# Minibinder substitutions against a YerC/YecD family TrpR-related protein

The target is a YerC/YecD family TrpR-related protein from Atopobiaceae.

Target sequence: MAQASGDMTSRTGRRLCAALSMLGDADEARALLVDLCTPGELADLAQRLEVATLLSEGQSYVAVSAATGASSTTVSRVSKCLLHGAGGYKIVLGRLDERATSHPGGVAEAGLDQGAAAYPGENAAHRPSAEVAAR

Starting binder sequence: SKALDKLIEKLSEKELLKAMDILNDYKEEVEKKKGGGDDDDDEIIEEIEKIMQKIMKVYDKHKAKKQ

Every structure and binding outcome here is a computed prediction, and none comes from an experiment.

## Binder helices 2 and 3 opposite target Thr73, Arg77 and Tyr61

Step 1 makes M20T/I48V/E49K, and the binder's predicted hold loosens relative to the parent sequence, meaning the best design so far. In the parent, binder Met20 on helix 2 lies against target Tyr61 and Ser76. On helix 3, Ile48 grazes target Thr73, while Glu49 hydrogen-bonds to target Ser71, Thr73 and the Ser72 backbone. The variant cannot be placed reliably on the target. Shrinking two hydrophobic side chains and reversing a charge could each contribute.

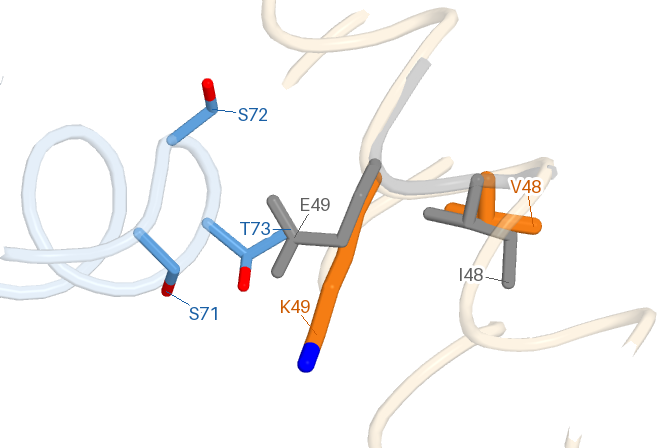
E49K and I48V near target Ser71, Ser72 and Thr73, with the variant laid onto the parent's pose, old side chains in gray, new ones in orange and target residues in blue. In every panel, a dashed line is a polar contact in that particular model; the text follows the consensus of the predictions, so the two can differ.

In step 2, predicted binding under E28N is impaired. Binder Glu28, on helix 2, only brushes target Arg77, yet this one substitution leaves the model without a dependable binding mode. Asparagine is shorter and neutral, so the likely loss is attraction to the arginine, which can act without close contact.

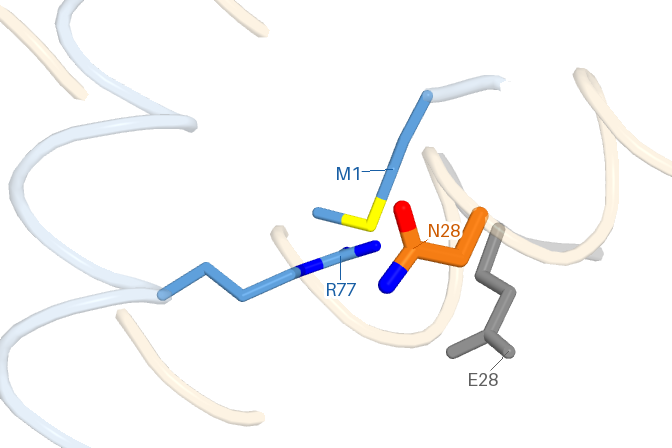
E28N near target Arg77, with the variant laid onto the parent's pose.

With L17K/M56E in step 3, the binder is expected to bind less tightly. Binder Leu17 on helix 2 skims target Tyr61, and Met56 on helix 3 nestles against target Tyr61, Val62 and Ser72. No trustworthy complex emerges for the variant. Both substitutions put charge beside nonpolar surface, where shedding water is probably costly.

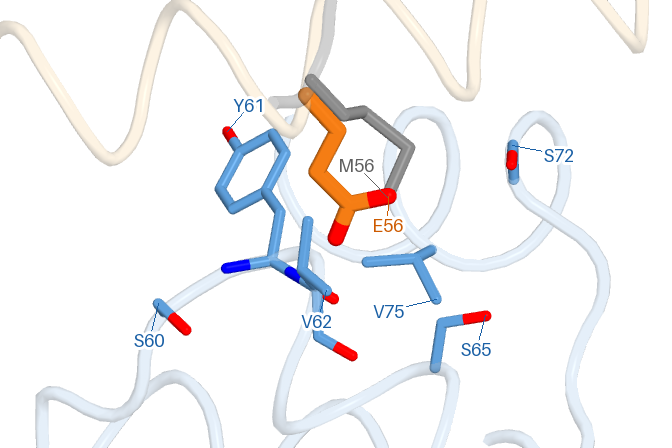
M56E among target Tyr61, Val62, Ser72 and Val75, with the variant laid onto the parent's pose.

Following D21E/K57R in step 4, predicted affinity is roughly maintained. Binder Asp21 has a salt bridge to target Lys80, which the longer glutamate gives up, while Arg57 grazes target Val62 just as Lys57 does. Binder Glu28 settles against target Arg77, but Met20 leaves target Tyr61 and Lys27 stops resting on target Thr73. The Lys80 bridge looks dispensable, or at least easy to offset. The parent is kept.

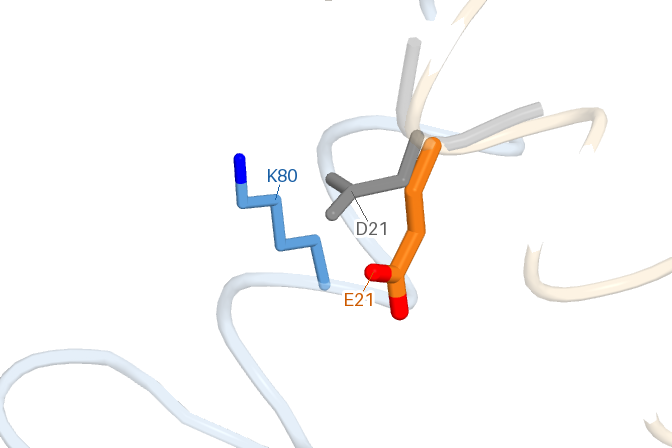
D21E beside target Lys80.

Step 5, L17A/E49Q, is classed as affinity-reducing in the prediction. Alanine trims the binder side chain that skims target Tyr61. Glutamine preserves the size of binder Glu49 but removes its charge, making a weaker hydrogen-bond acceptor for target Ser71 and Thr73. The variant's placement is uncertain, and either change could be responsible.

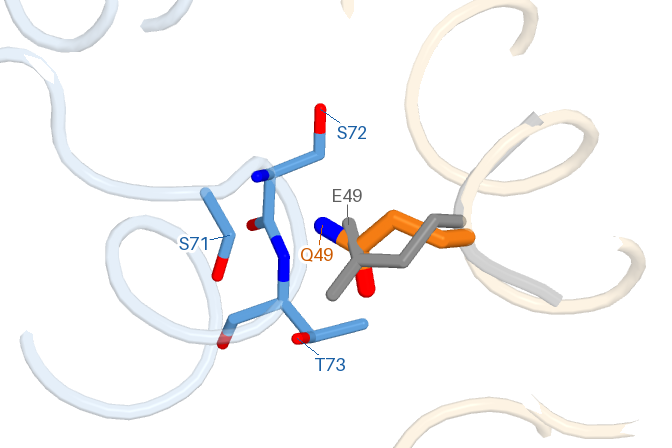
E49Q near target Ser71, Ser72 and Thr73, with the variant laid onto the parent's pose.

## The target surface around Ser76 and Ser60

With N24L/K63F in step 6, the modelled hold on the target tightens. Binder Asn24, on helix 2, trades one hydrogen bond to target Ser76 for a leucine lying across target Thr73, Ser76 and Arg77. These polar residues all have carbon atoms that a leucine can cover. Binder Glu49 also gains a hydrogen bond to target Ser72, and Met56 reaches target Val75 and Ser76. Binder position 63 makes no lasting contact before or after, so Leu24 is the likelier cause, though it is not tested alone. Both substitutions join the parent sequence.

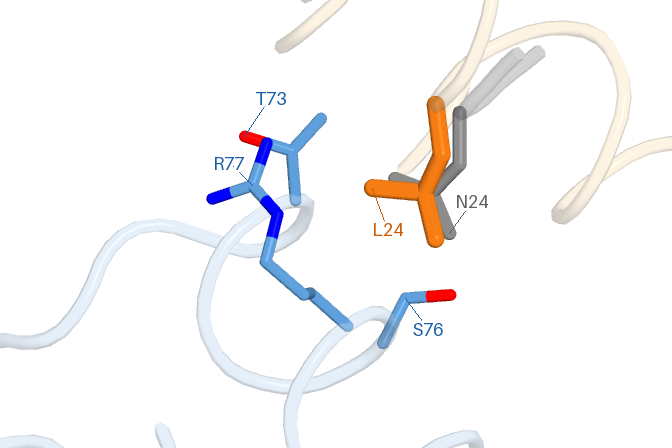
N24L against target Thr73, Ser76 and Arg77.

In step 7, predicted binding under L24Y/Q67L is severely impaired, and the model finds no convincing arrangement. Binder Gln67, at the chain's end, has no lasting target contact, which directs suspicion to position 24. Tyrosine may be too long and rigid for the space that leucine fills over target Thr73, Ser76 and Arg77.

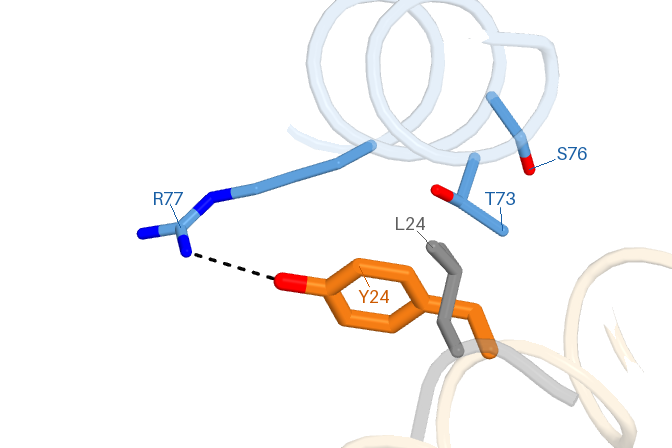
L24Y at target Thr73, Ser76 and Arg77.

With E49L/D60Y in step 8, the binder is expected to bind far less tightly. Binder Glu49 hydrogen-bonds to target Ser72 and Thr73. Further along helix 3, Asp60 sits against target Ser60 and Tyr61 and bonds to the backbone of target Tyr61 and Val62. A carboxylate is well suited to exposed backbone NH groups, and neither replacement offers one. Losing both polar anchors together plausibly explains why the variant has no reliable placement.

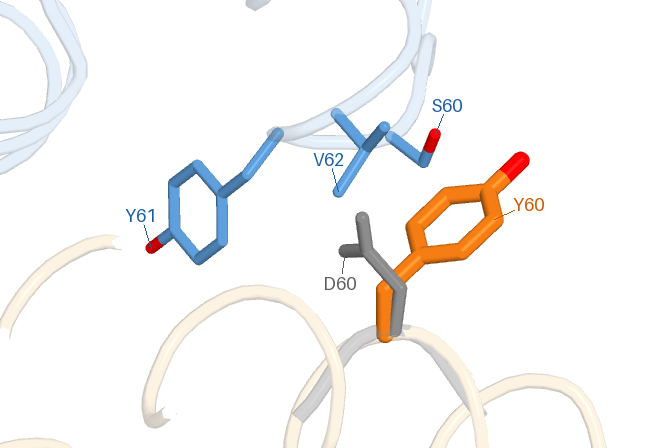
D60Y near target Ser60, Tyr61 and Val62, with the variant laid onto the parent's pose.

## The target's Tyr61–Val75 patch and neighboring Thr73

Following K27Y/M56F in step 9, predicted affinity increases. Binder Tyr27, on helix 2, rests on target Thr73 without the hydrogen bond that lysine makes. Binder Phe56 meets the same target residues as the methionine: Tyr61, Ser72, Val75 and Ser76. The salt bridge to target Lys80 passes from binder Asp21 to Asp25, and binder Glu49 loses some hydrogen bonding to target Ser72. The rigid rings may cover these surfaces more snugly than flexible chains do, although their contributions cannot be separated. Both are carried forward.

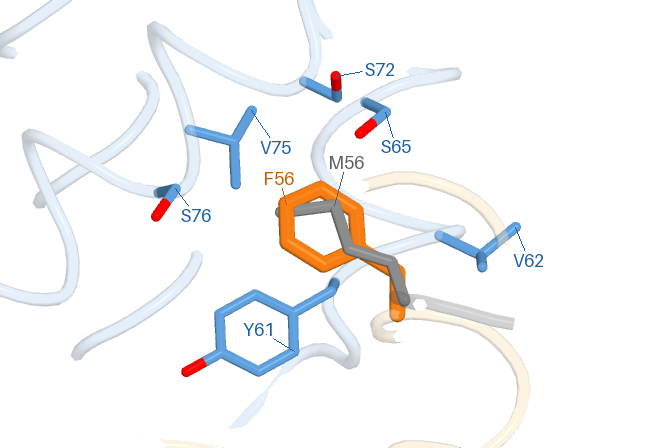
M56F among target Tyr61, Ser72, Val75 and Ser76.

Step 10, Y27M/A64L, is predicted to be strongly affinity-reducing. Binder Met27 still touches target Thr73, and Leu64 on helix 3 touches target Ser60 as the alanine does. The bridge to target Lys80 returns from binder Asp25 to Asp21, and binder Glu49 loses its backbone hydrogen bond to target Ser72. These modest changes do not readily explain so large a drop.

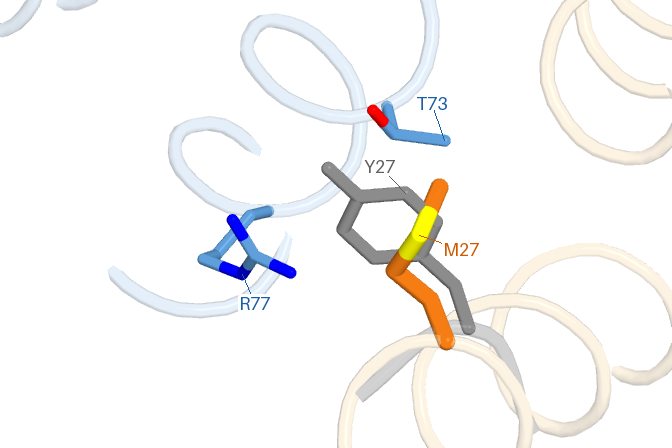
Y27M beside target Thr73 and Arg77.

With Y27H/F56Y in step 11, the computed hold loosens sharply, leaving no credible docked structure. Histidine offers target Thr73 a smaller, more polar ring, and binder Tyr56 brings a hydroxyl into the patch around target Tyr61 and Val75. Both make a packing group more polar, and this step cannot tell their effects apart.

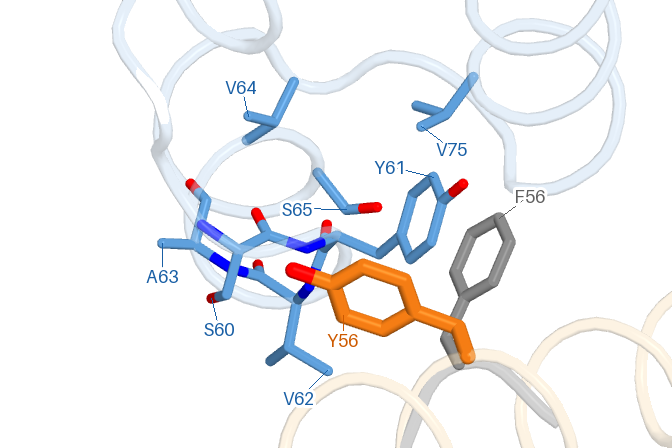
F56Y near target Tyr61, Val62 and Val75, with the variant laid onto the parent's pose.

## Binder helix 3 along target Ser72

In step 12, predicted binding under E49K alone is greatly impaired. Binder Glu49 now shows only a hydrogen bond from its backbone to target Ser72, yet the lysine variant cannot be positioned reliably. The side chain evidently matters more than that contact suggests. Target Ser72 and Thr73 begin a helix, where free NH groups and a partial positive charge would be expected to favor glutamate over lysine.

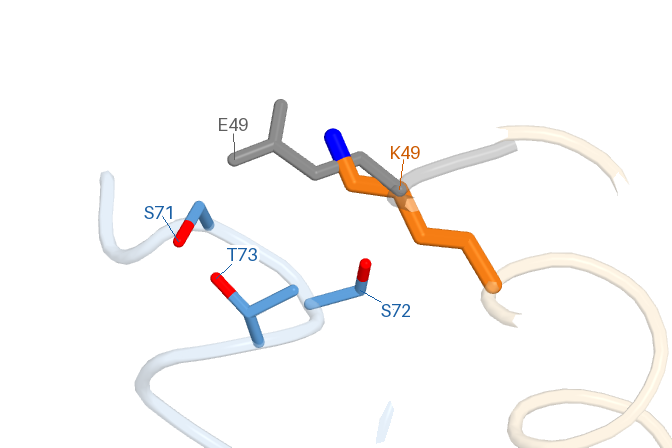
E49K near target Ser71, Ser72 and Thr73.

With Q53M in step 13, the binder is expected to bind more tightly. Binder Gln53, one helical turn from Phe56, brushes only target Ser72, whereas methionine lightly touches target Val62 and Ser65 as well. The substitution is isolated, so it earns the credit. The contacts are faint, but a flexible nonpolar chain may help shield the rim of the hydrophobic patch. Met53 enters the parent sequence.

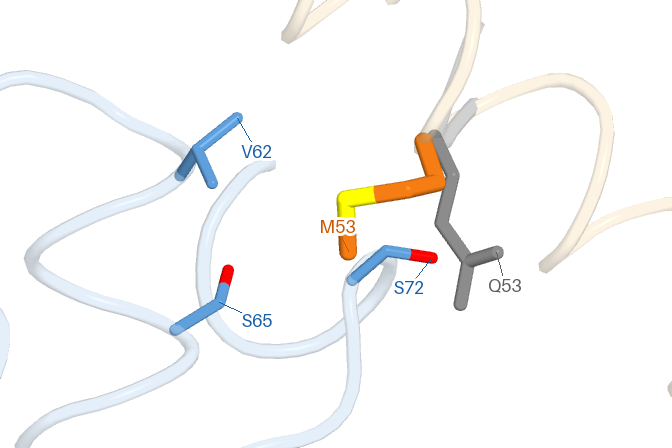
Q53M near target Val62, Ser65 and Ser72.

Following Y27M/E49L in step 14, predicted affinity decreases, and the binder docks differently. Binder Leu49 gives up the backbone bond to target Ser72 and lies against target Tyr61, while Met27 touches target Ser72 as well as Thr73. These new contacts belong to another arrangement, so they say little about the original fit. Glu49 may help keep the helices aligned on the target, though Met27 could share the responsibility.

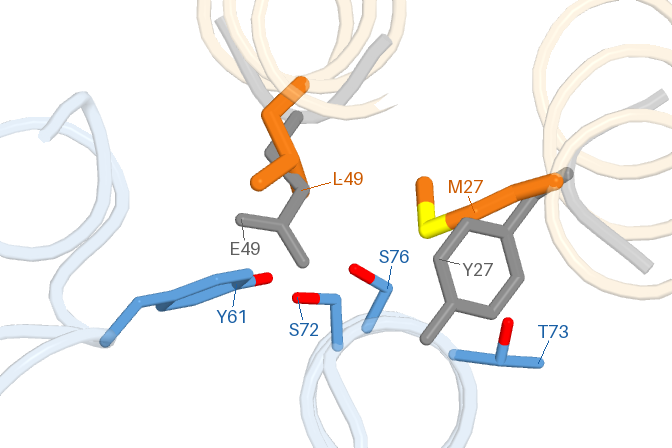
E49L and Y27M with target Tyr61, Ser72 and Thr73, the old binder laid onto the new pose.

Step 15, F56Y alone, comes out as strongly affinity-reducing in the model. Binder Tyr56 retains contact with target Tyr61, Ser72 and Val75, and it adds hydrogen bonds to target Ser76 and to the backbone of Ser72 and Ser76. Extra hydrogen bonds are therefore no guarantee of a gain. The hydroxyl probably costs more in crowding and lost hydration than it recovers, and it could account for the drop in step 11 by itself.

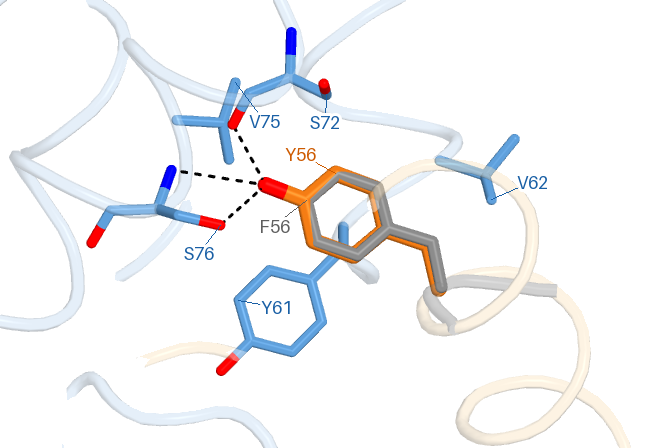
F56Y among target Tyr61, Ser72, Val75 and Ser76, with the old binder laid onto the new pose.

## Target Arg77, Lys80 and Leu83, and the binder's periphery

With E13L/E28D/K65A in step 16, the predicted hold tightens. Binder Glu28 forms a salt bridge with target Arg77 in this parent, and the shorter aspartate keeps it, consistent with the role for charge suggested by step 2. Binder positions 13 and 65 stay clear of the target, though leucine and alanine may support their helices. Binder Leu24 picks up contact with target Ser76, while Asp25 loses its bridge to target Lys80. The contacts do not single out a cause, and all three substitutions are carried forward.

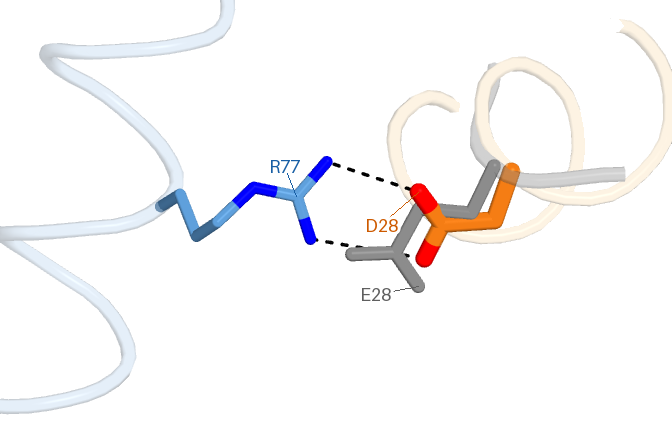
E28D beside target Arg77, with the old binder laid onto the new pose.

In step 17, predicted binding under D40E/I45A/E49K is heavily impaired. Binder Glu49 hydrogen-bonds to target Thr73 and, through its backbone, to target Ser72. Lysine keeps neither bond, and the binder shifts on the target. Binder positions 40 and 45 on helix 3 make no lasting target contacts, although removing isoleucine might loosen the fold. Step 12 makes Lys49 the main suspect.

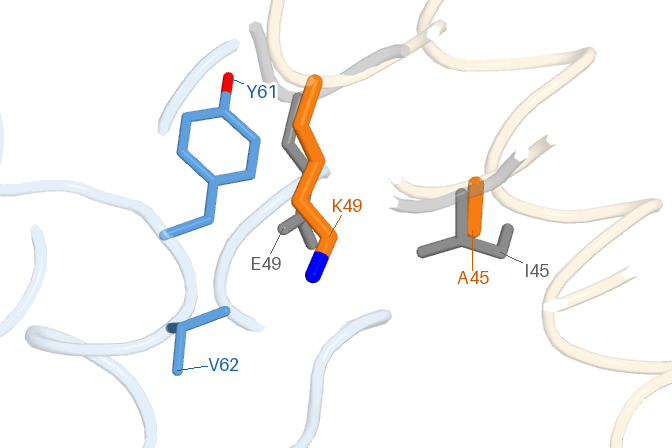
E49K and I45A with target Tyr61 and Val62, the old binder laid onto the new pose.

With L17E/K18E/E49K in step 18, the binder is expected to bind much less tightly. Binder Leu17 now rests against target Leu83, whereas glutamate only skims target Leu83 and His84. Position 18 stays out of contact. Binder Lys49 keeps the backbone bond to target Ser72 and touches target Thr73 without hydrogen-bonding to it. Binder Met20 moves from target Tyr61 to Ser76, Met52 reaches target Thr73, and Asp21 bridges to target Lys80. These gains apparently cannot offset unsuitable charges at positions 17 and 49.

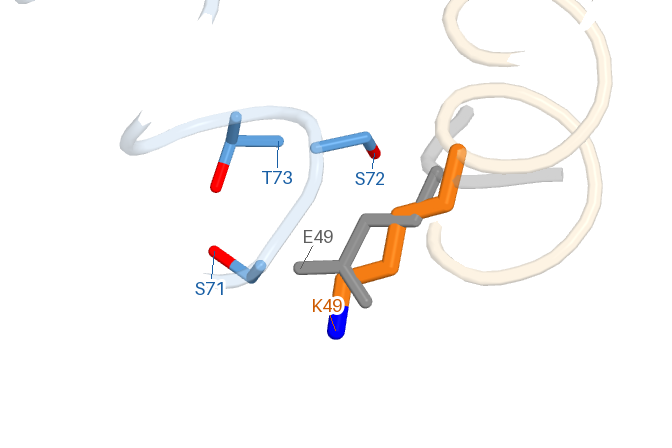
E49K beside target Ser71, Ser72 and Thr73.

Following L17E/D41G in step 19, predicted affinity falls steeply. Binder Glu17 loses the leucine's contact with target Leu83, and position 41 makes no lasting contact as either residue. Again binder Met20 swaps target Tyr61 for Ser76, and Asp21 bridges to target Lys80, though it no longer lies closely against it. Binder Met52 moves from target Ser76 to Thr73. The resemblance to step 18 suggests that Glu17 disturbs the nonpolar packing, but glycine could also destabilize helix 3.

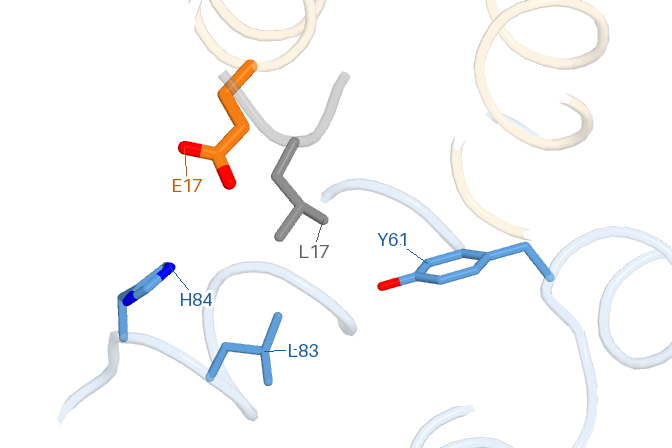
L17E near target Tyr61, Leu83 and His84.

## What the target wants from a binder

The best design is the one from step 16, carrying E13L/N24L/K27Y/E28D/Q53M/M56F/K63F/K65A. It is predicted to bind far better than the starting sequence, and its interface is modelled with confidence.

Final binder sequence: SKALDKLIEKLSLKELLKAMDILLDYYDEVEKKKGGGDDDDDEIIEEIEKIMMKIFKVYDKHFAAKQ

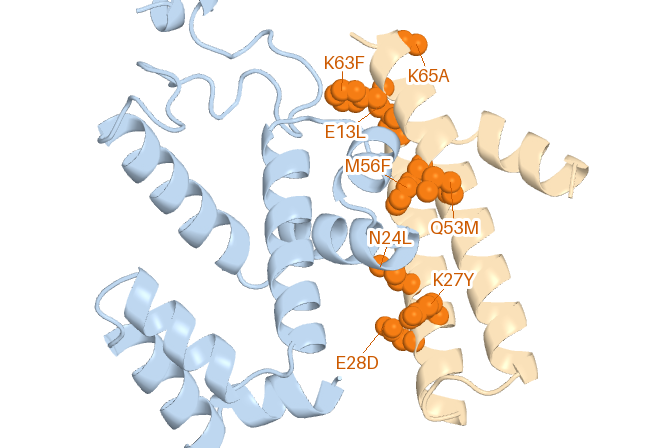
The whole final complex, with the target in pale blue, the binder in pale orange and side chains that differ from the start as orange spheres.

The predictions favor a nonpolar center built from two binder helices. On helix 3, Phe56 covers target Tyr61, Ser72, Val75 and Ser76, flanked by Met52 and Tyr59, with Met53 at the rim. On helix 2, a medium-sized aliphatic residue, Leu24, spans target Thr73, Ser76 and Arg77. Binder Tyr27 rests on target Thr73, Met20 on target Tyr61 and Leu17 on target Leu83.

Around that center, they favor acidic binder residues: Glu49 by target Ser72 and Thr73, aspartate or glutamate at 28 facing target Arg77, and Asp60 at the backbone of target Tyr61 and Val62. A salt bridge to target Lys80 appears optional.

The clearest things to avoid in the binder, each predicted to hurt as a single substitution, are lysine at 49, tyrosine at 56 and neutral asparagine at 28. On the less direct evidence of combined substitutions, the predictions also disfavor charge at 17 or 56, tyrosine at 24, methionine or histidine at 27, and the loss of the carboxylate at 49 or 60.